# Editing a minibinder against a Pyrobaculum EVE domain-containing protein

Target, an EVE domain-containing protein from Pyrobaculum: MYLLFKGRLANFSHSLLDYLERRSALIRRFLPGVFLWGASRRNSLLQEGAHVFLYVAKEVGFPGGVVLYGVLQKPEELLEKYWPEGEWPILLPIKVERLAPGVAESPLDPSRWRPVTLAQLQQIGVRVLPSPAQPLPEEKAKALLSLLR

Starting minibinder, 74 residues: SRLERIFKDFRDFFRDLRRALRYVLQQSQERAAAGPAAEASPAGAEEAADDEMYLEMVLQEFRDIVQELIRELQ

Structure prediction before any mutation:
Amino acid sequence: MYLLFKGRLANFSHSLLDYLERRSALIRRFLPGVFLWGASRRNSLLQEGAHVFLYVAKEVGFPGGVVLYGVLQKPEELLEKYWPEGEWPILLPIKVERLAPGVAESPLDPSRWRPVTLAQLQQIGVRVLPSPAQPLPEEKAKALLSLLR
Amino acid sequence: SRLERIFKDFRDFFRDLRRALRYVLQQSQERAAAGPAAEASPAGAEEAADDEMYLEMVLQEFRDIVQELIRELQ
């Protein structure tokens, strides 16, 4: 199963820094290489082993696009506030397989990242729907993966 | 409690359903305004299918919440 997750830059940046620096008590419960994401509630799409892409919305200084690909680990209840924006009681640990160019090298400067942009997604026939998790057909997911270098 | 969380999930679901319906309606109106040829095109048909999938996915979330409620009441 392939899913497109969506989020905002502030929450992604928080998870990214913790993934790289591993300072939080929460991330230290997971192996190196795990990135922490969140959901507002459980649903049947959020299964361990799902292939996931993470789309971060456009903001000042960041054009928007897909910045991460990985494999979803077992979802857990989260009883603490971890992200700066919103409430996310379901923890979604992701074993990271790829990051967009620039993300790991310049984590504090989104203007240097090279995400798979909305324009590129449209070229391969992927529309970004308002859902927090969106199924992708396998052929489109593989095209997206080839763009995420 | 778990029951309080489940009822919050129902409230949040109805907000999400309203958002999904507004989105799909707006997209349908935009496709119609683009004209019959554009609406019937392969791209227009694919957009309509995506929008239907989005609504189906939101409705599946409702079924999941109901399942969780049933498990809690047993």

The site lay mostly in target loops, which the binder met with helices 1 and 3. Target R41 formed salt bridges with binder D16 and E61, and target R127 with binder D50 and D51. Binder Y23 and Y54 covered the target stretch from L129 to S131, while binder M57 rested against target L45 and P135.

All structures and outcomes here came from a model's predictions, with no assay behind them. Each variant was compared with the parent sequence, the best design up to that point.

## D to S at position 12, R to D at position 19

Predicted binding was stronger with this pair of edits. Binder D12 had only grazed target R41, whereas the small serine hydrogen-bonded to it. Binder R19 had lacked a steady partner, and D19 just reached target P130. Elsewhere, binder Y54 gained packing against target L129 and a hydrogen bond to the S131 backbone, while binder E46 and D50 lost their salt bridges. Neither edit could be credited alone, and both were carried forward.

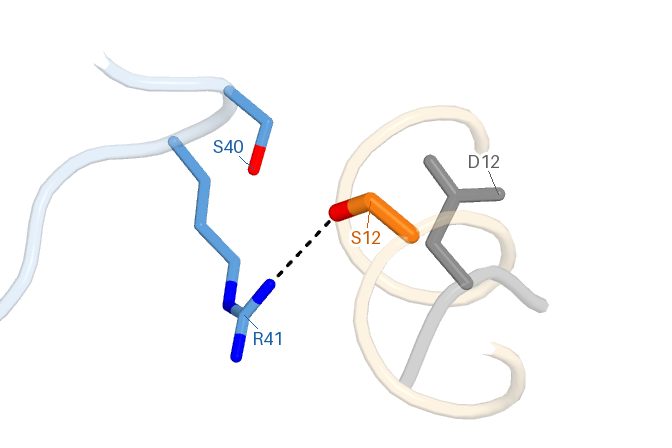
D to S at position 12 is shown with the old side chain gray, the new one orange, and target S40 and R41 blue. Only one of the repeated predictions is pictured each time, with dashes for its possible hydrogen bonds; some don't hold up in repeat predictions, and the text doesn't count them.

## R to A at position 11, Q to I at position 27, E to M at position 61

These edits were expected to hurt badly, and the model could no longer place the binder reliably. Binder R11 and Q27 had made only glancing contacts, but E61 had paired with target R41. Methionine offers arginine no comparable polar partner, making it the likeliest culprit.

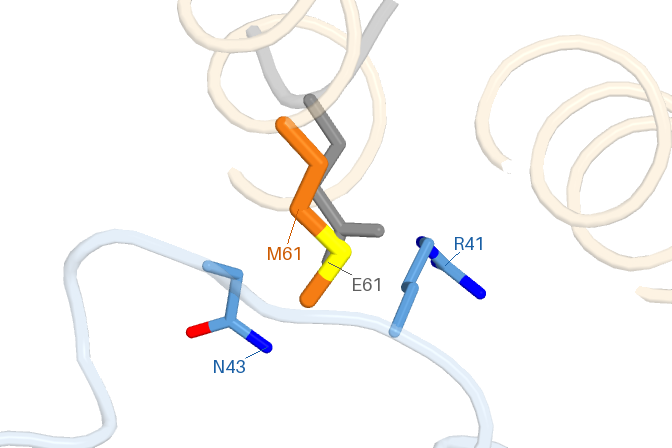
E to M at position 61 appears beside target R41 and N43.

## F to Y at position 13, E to N at position 61

This variant was far less likely to bind, by the model, and had no dependable pose. Asparagine is neutral and shorter than binder E61, so it may have fallen short of target R41. Binder F13 had merely brushed that arginine, although the added hydroxyl could also have interfered.

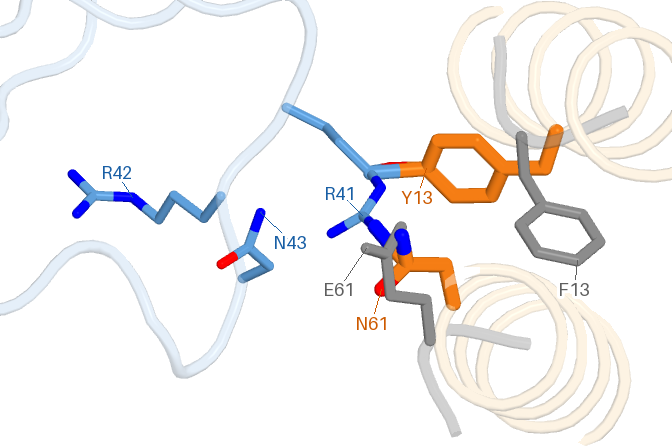
E to N at position 61 and F to Y at position 13 are shown with target R41, R42 and N43.

## D to I at position 16, I to M at position 65

The modelled interface deteriorated sharply. Binder D16's salt bridge to target R41 disappeared, as did I65's faint contact, and neither replacement found a steady partner. Binder D9 also left target R41, and both interface tyrosines left target L129. Replacing a carboxylate with a hydrocarbon beside the arginine plausibly loosened the wider fit.

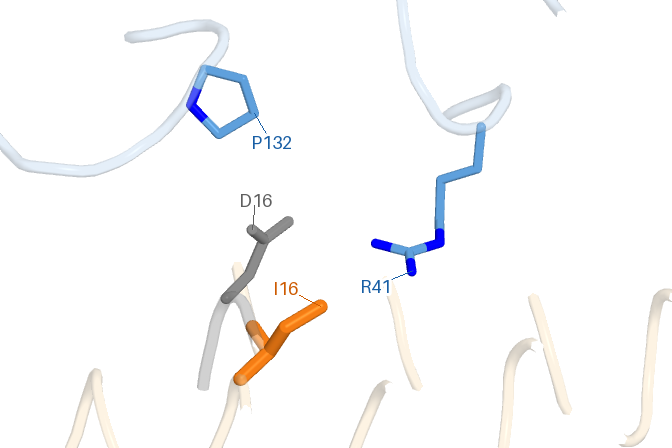
D to I at position 16 appears with target R41 and P132.

## R to E at position 11, Y to K at position 23, E to R at position 46

Together these edits were predicted to destabilize the complex severely, leaving its arrangement uncertain. Binder R11 and E46 had contributed little contact, but Y23 had hydrogen-bonded to target R127 and lain against L129 and P130. Lysine lacks that broad ring and would bring positive charge toward the arginine, which probably contributed.

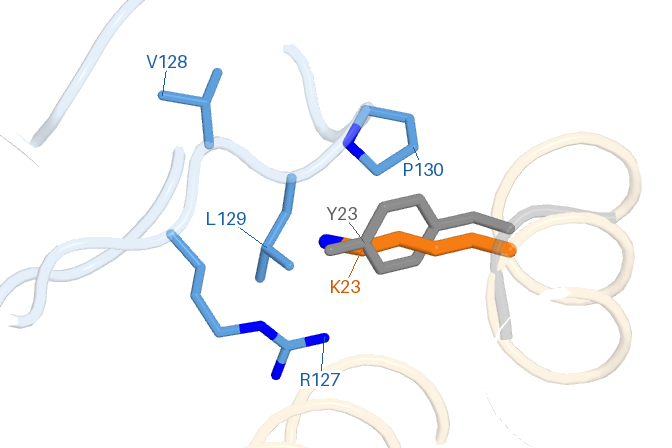
Y to K at position 23 is overlaid on the parent's pose, with target R127, V128, L129 and P130.

## K to E at position 8

Predicted binding was essentially unchanged by this charge reversal. Neither lysine nor glutamate held a steady contact with the target, and the parent sequence was retained.

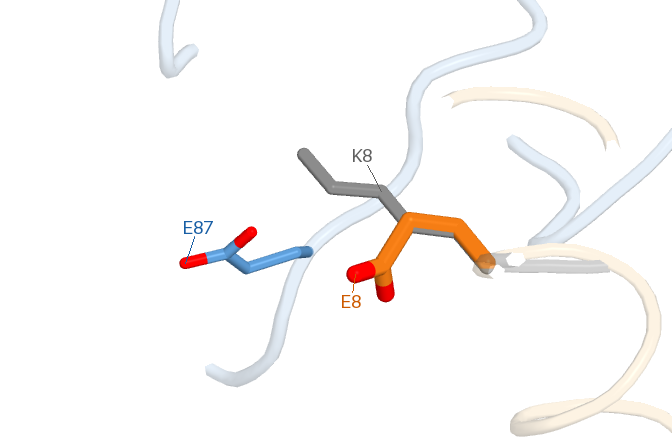
K to E at position 8 is shown with target E87.

## S to D at position 12, D to A at position 19

Predicted binding was weaker with this pair. Binder position 12 lost its hydrogen bond to target R41, and position 19 its light touch on target P130. Binder Y54 gave up its recently gained contacts, while the E46 and D50 salt bridges returned. This suggested that serine suited position 12 better than aspartate, despite the arginine's charge, but position 19 had again changed alongside it.

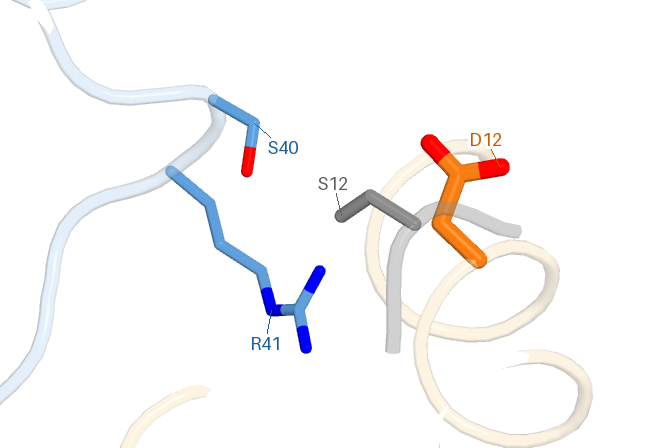
S to D at position 12 appears beside target S40 and R41.

## D to L at position 9, D to N at position 16, D to S at position 19

Removing these aspartates was expected to hurt greatly. Binder D9 had lain against target R41 and D16 had formed a salt bridge with it, but L9 and N16 scarcely reached it. Binder S19 had no steady partner, and both interface tyrosines slipped from target L129. The loss of negative charge around target R41 was a reasonable explanation.

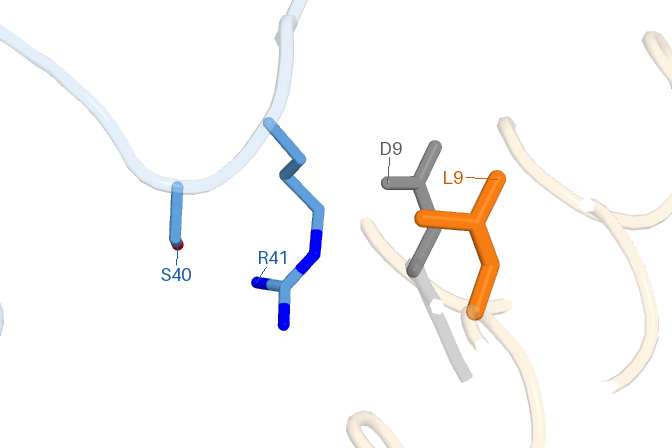
D to L at position 9 is shown with target S40 and R41.

## D to E at position 64

The modelled interface improved with this single edit. Binder D64 had only skimmed target S44, whereas E64 hydrogen-bonded to it. Glutamate carries the same charge on a chain one methylene longer, so the gain probably came from reach. The edit joined the parent sequence.

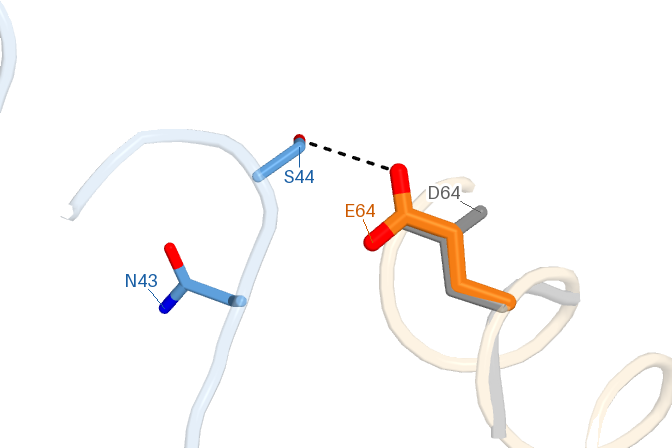
D to E at position 64 appears with target N43 and S44.

## Y to Q at position 23, E to Y at position 64

By the model, this variant was much less likely to bind, and no reliable placement emerged. Glutamine can form hydrogen bonds but lacks the flat face that binder Y23 had laid on target L129 and P130. The other edit put a bulky ring in place of the carboxylate that had engaged target S44. Either loss could have mattered.

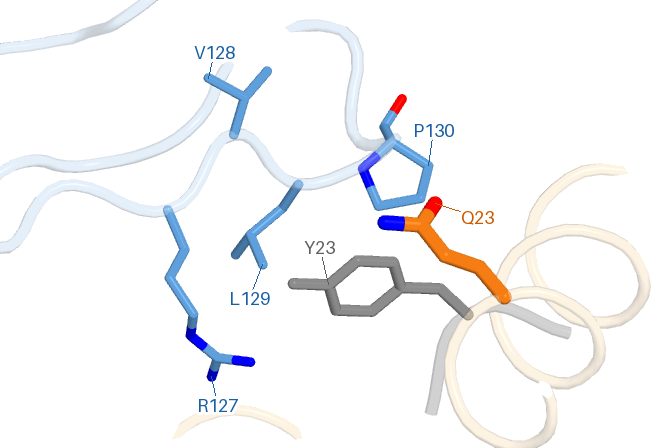
Y to Q at position 23 is overlaid on the parent's pose, with target R127, V128, L129 and P130.

## E to R at position 56

This edit was expected neither to help nor to hurt appreciably. Binder position 56 had no lasting target contact with either charge, which probably explained its tolerance. The edit was not kept.

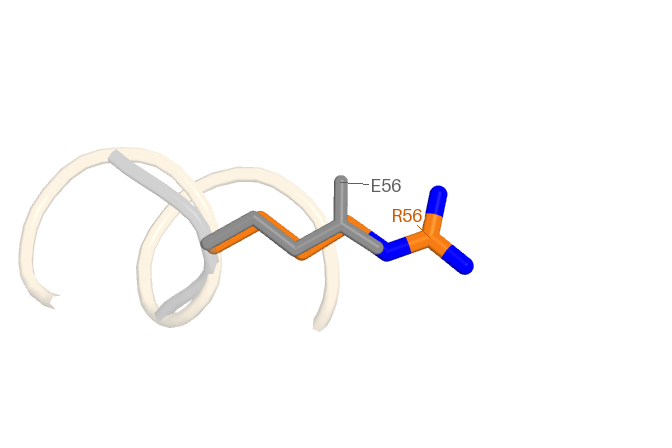
E to R at position 56 is shown with no target residue near enough to draw.

## S to W at position 12, F to W at position 13, Y to L at position 54

Predicted binding became far weaker. Binder W12 lost the serine's hydrogen bond to target R41, and W13, like the phenylalanine, hardly met that residue. Binder L54 still covered target L129 and P130 but lost the tyrosine's packing and hydrogen bond at S131. Binder E61 also lost a hydrogen bond to target N43. Missing hydroxyls and added bulk were both plausible causes.

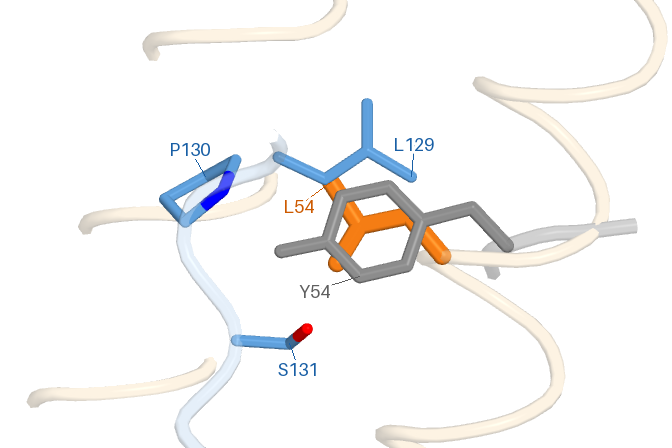
Y to L at position 54 appears with target L129, P130 and S131.

## E to D at position 47, M to I at position 57

The modelled interface deteriorated greatly, although the local contacts did not explain why. Binder D47 kept its packing against target R127 and added a backbone hydrogen bond, while I57 kept target P135 and added L45. However, both interface tyrosines left target L129, and binder Y54 lost its bond to target S131, suggesting an unfavorable shift in how the binder sat.

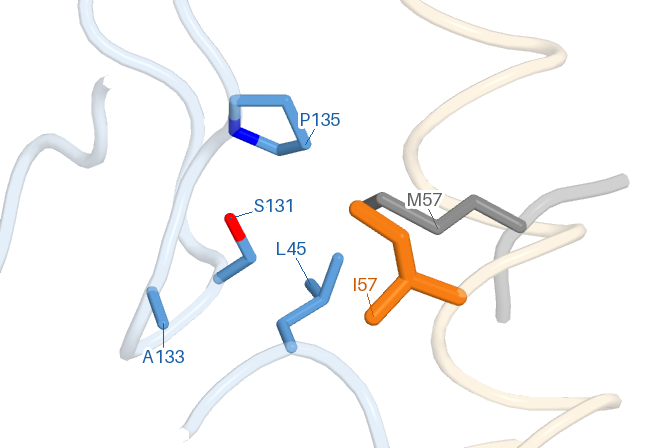
M to I at position 57 is shown with target L45, S131, A133 and P135.

## F to Q at position 13, D to E at position 16, M to F at position 57

This combination was predicted to destabilize the complex strongly, and it gave no trustworthy pose. Lengthening binder D16 preserved charge but may have misaligned its salt bridge with target R41. A rigid ring also replaced the flexible methionine against target P135, and losing binder F13 may have disturbed packing between the helices.

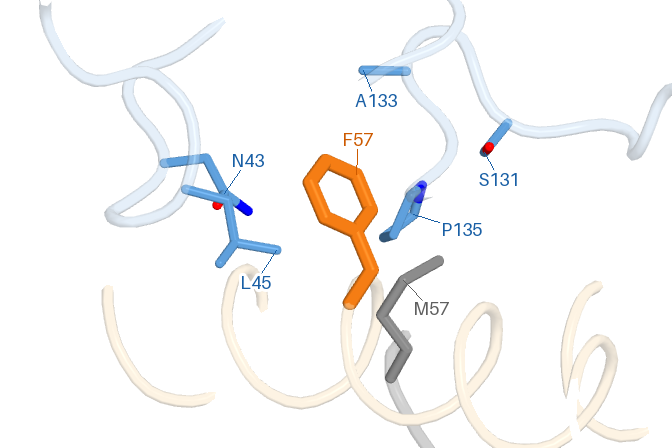
M to F at position 57 appears with target N43, L45, S131, A133 and P135.

## F to Y at position 13, E to L at position 61

The model judged binding far less likely and could not settle on a pose. Leucine could replace neither binder E61's salt bridge to target R41 nor its hydrogen bond to N43. Tyrosine at binder position 13, on the fringe of the interface, had now featured in two poor variants and could not be ruled out.

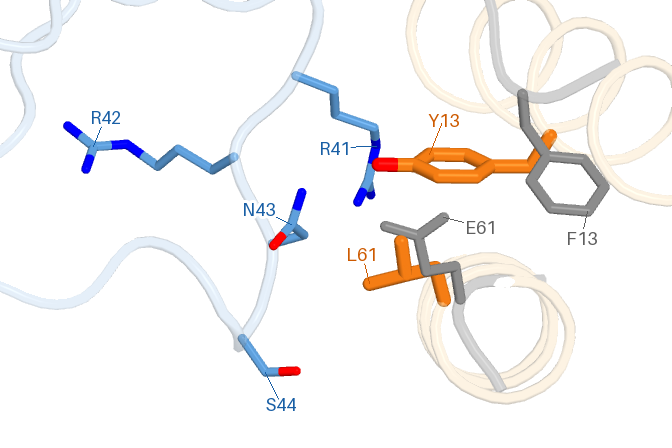
E to L at position 61 and F to Y at position 13 are shown with target R41 through S44.

## R to K at position 5, D to E at position 9, E to S at position 47

Much weaker binding was predicted, with the binder's placement unresolved. Binder R5 had formed a salt bridge with target E77, while binder D9 and E47 had rested against target R41 and R127, respectively. The first two edits kept charge but altered shape, and the third removed both charge and length. Their effects could not be separated.

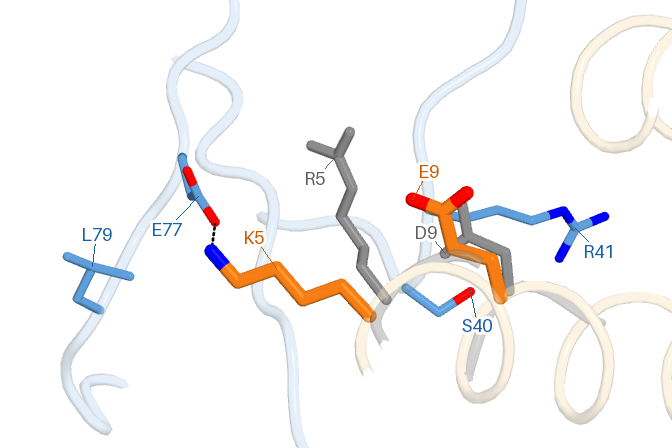
R to K at position 5 and D to E at position 9 appear with target S40, R41, E77 and L79.

## K to R at position 8, Q to R at position 27, E to Q at position 61

These edits were predicted to stabilize the complex, and all were carried forward. Binder R8 lay against target P89, where lysine had found no steady partner. Binder Q61 exchanged the salt bridge with target R41 for a hydrogen bond and stayed against N43. Unlike methionine, asparagine or leucine, glutamine retains both glutamate's length and a polar tip, which may have mattered more than charge.

Binder R27 brought like charge near target R127, which glutamine had only grazed, but a similar repulsion from binder R31 disappeared. Binder E47 gained a salt bridge to target R127, and binder S12 a hydrogen bond to target S40. No single edit could claim the gain.

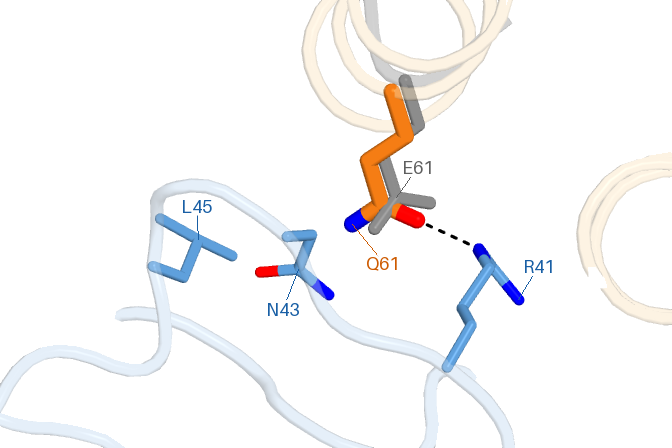
E to Q at position 61 is shown with target R41, N43 and L45.

## R to V at position 8, D to E at position 9, S to Q at position 12

This set was expected to hurt substantially. Binder V8 lost contact with target P89, E9 and Q12 only brushed target R41, and the serine's hydrogen bonds vanished. Binder Y54 again lost its packing against target L129 and its bond to S131. The longer side chains at positions 9 and 12 may have prevented helix 1 from seating closely.

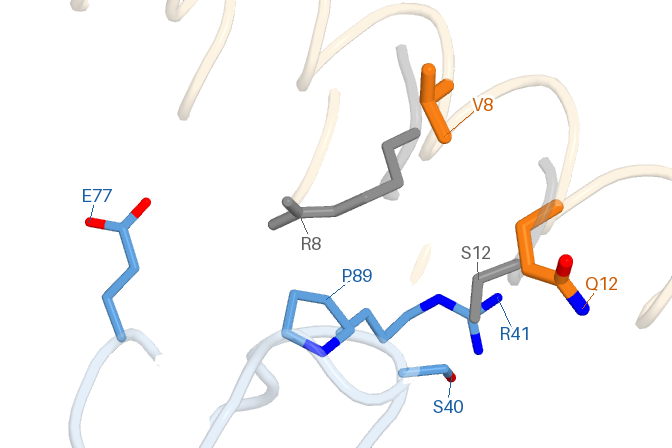
S to Q at position 12 and R to V at position 8 appear with target S40, R41, E77 and P89.

## The final design and what the target favored

The best design carried S12, D19, E64, R8, R27 and Q61, and its predicted binding was far stronger than that of the starting design, with a confidently modelled interface.

Final sequence: SRLERIFRDFRSFFRDLRDALRYVLQRSQERAAAGPAAEASPAGAEEAADDEMYLEMVLQQFREIVQELIRELQ

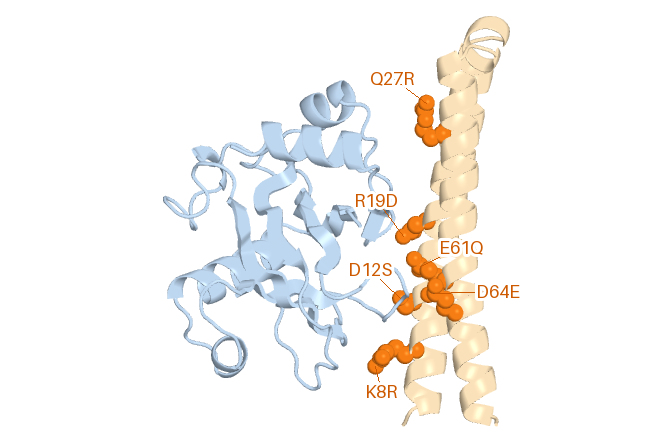
The final complex is shown with the target pale blue, the binder pale orange, and side chains that differ from the start as orange spheres.

The predictions favored a closely fitted polar setting for target R41: short acids at binder positions 9 and 16, a small hydroxyl at 12, and a longer polar side chain at 61. Glutamate at binder position 64, reaching target S44, was the only gain traced to a single edit, so the other preferences remained inferences.

Along target R127 to S131, the predictions favored tyrosines at binder positions 23 and 54, combining packing with hydrogen bonding, and acids at 47 and 51. Binder M57 supplied flexible hydrophobic contact with target L45 and P135, while binder R5 and R8 met target E77 and P89.

The model disfavored variants that placed hydrophobic or bulky groups at the polar positions around target R41 or removed either interface tyrosine. Extra salt bridges were no guarantee of improvement: the pairing of binder D50 with target R127 repeatedly returned in poorer variants, as binder Y54 lost part of its hold on the target loop.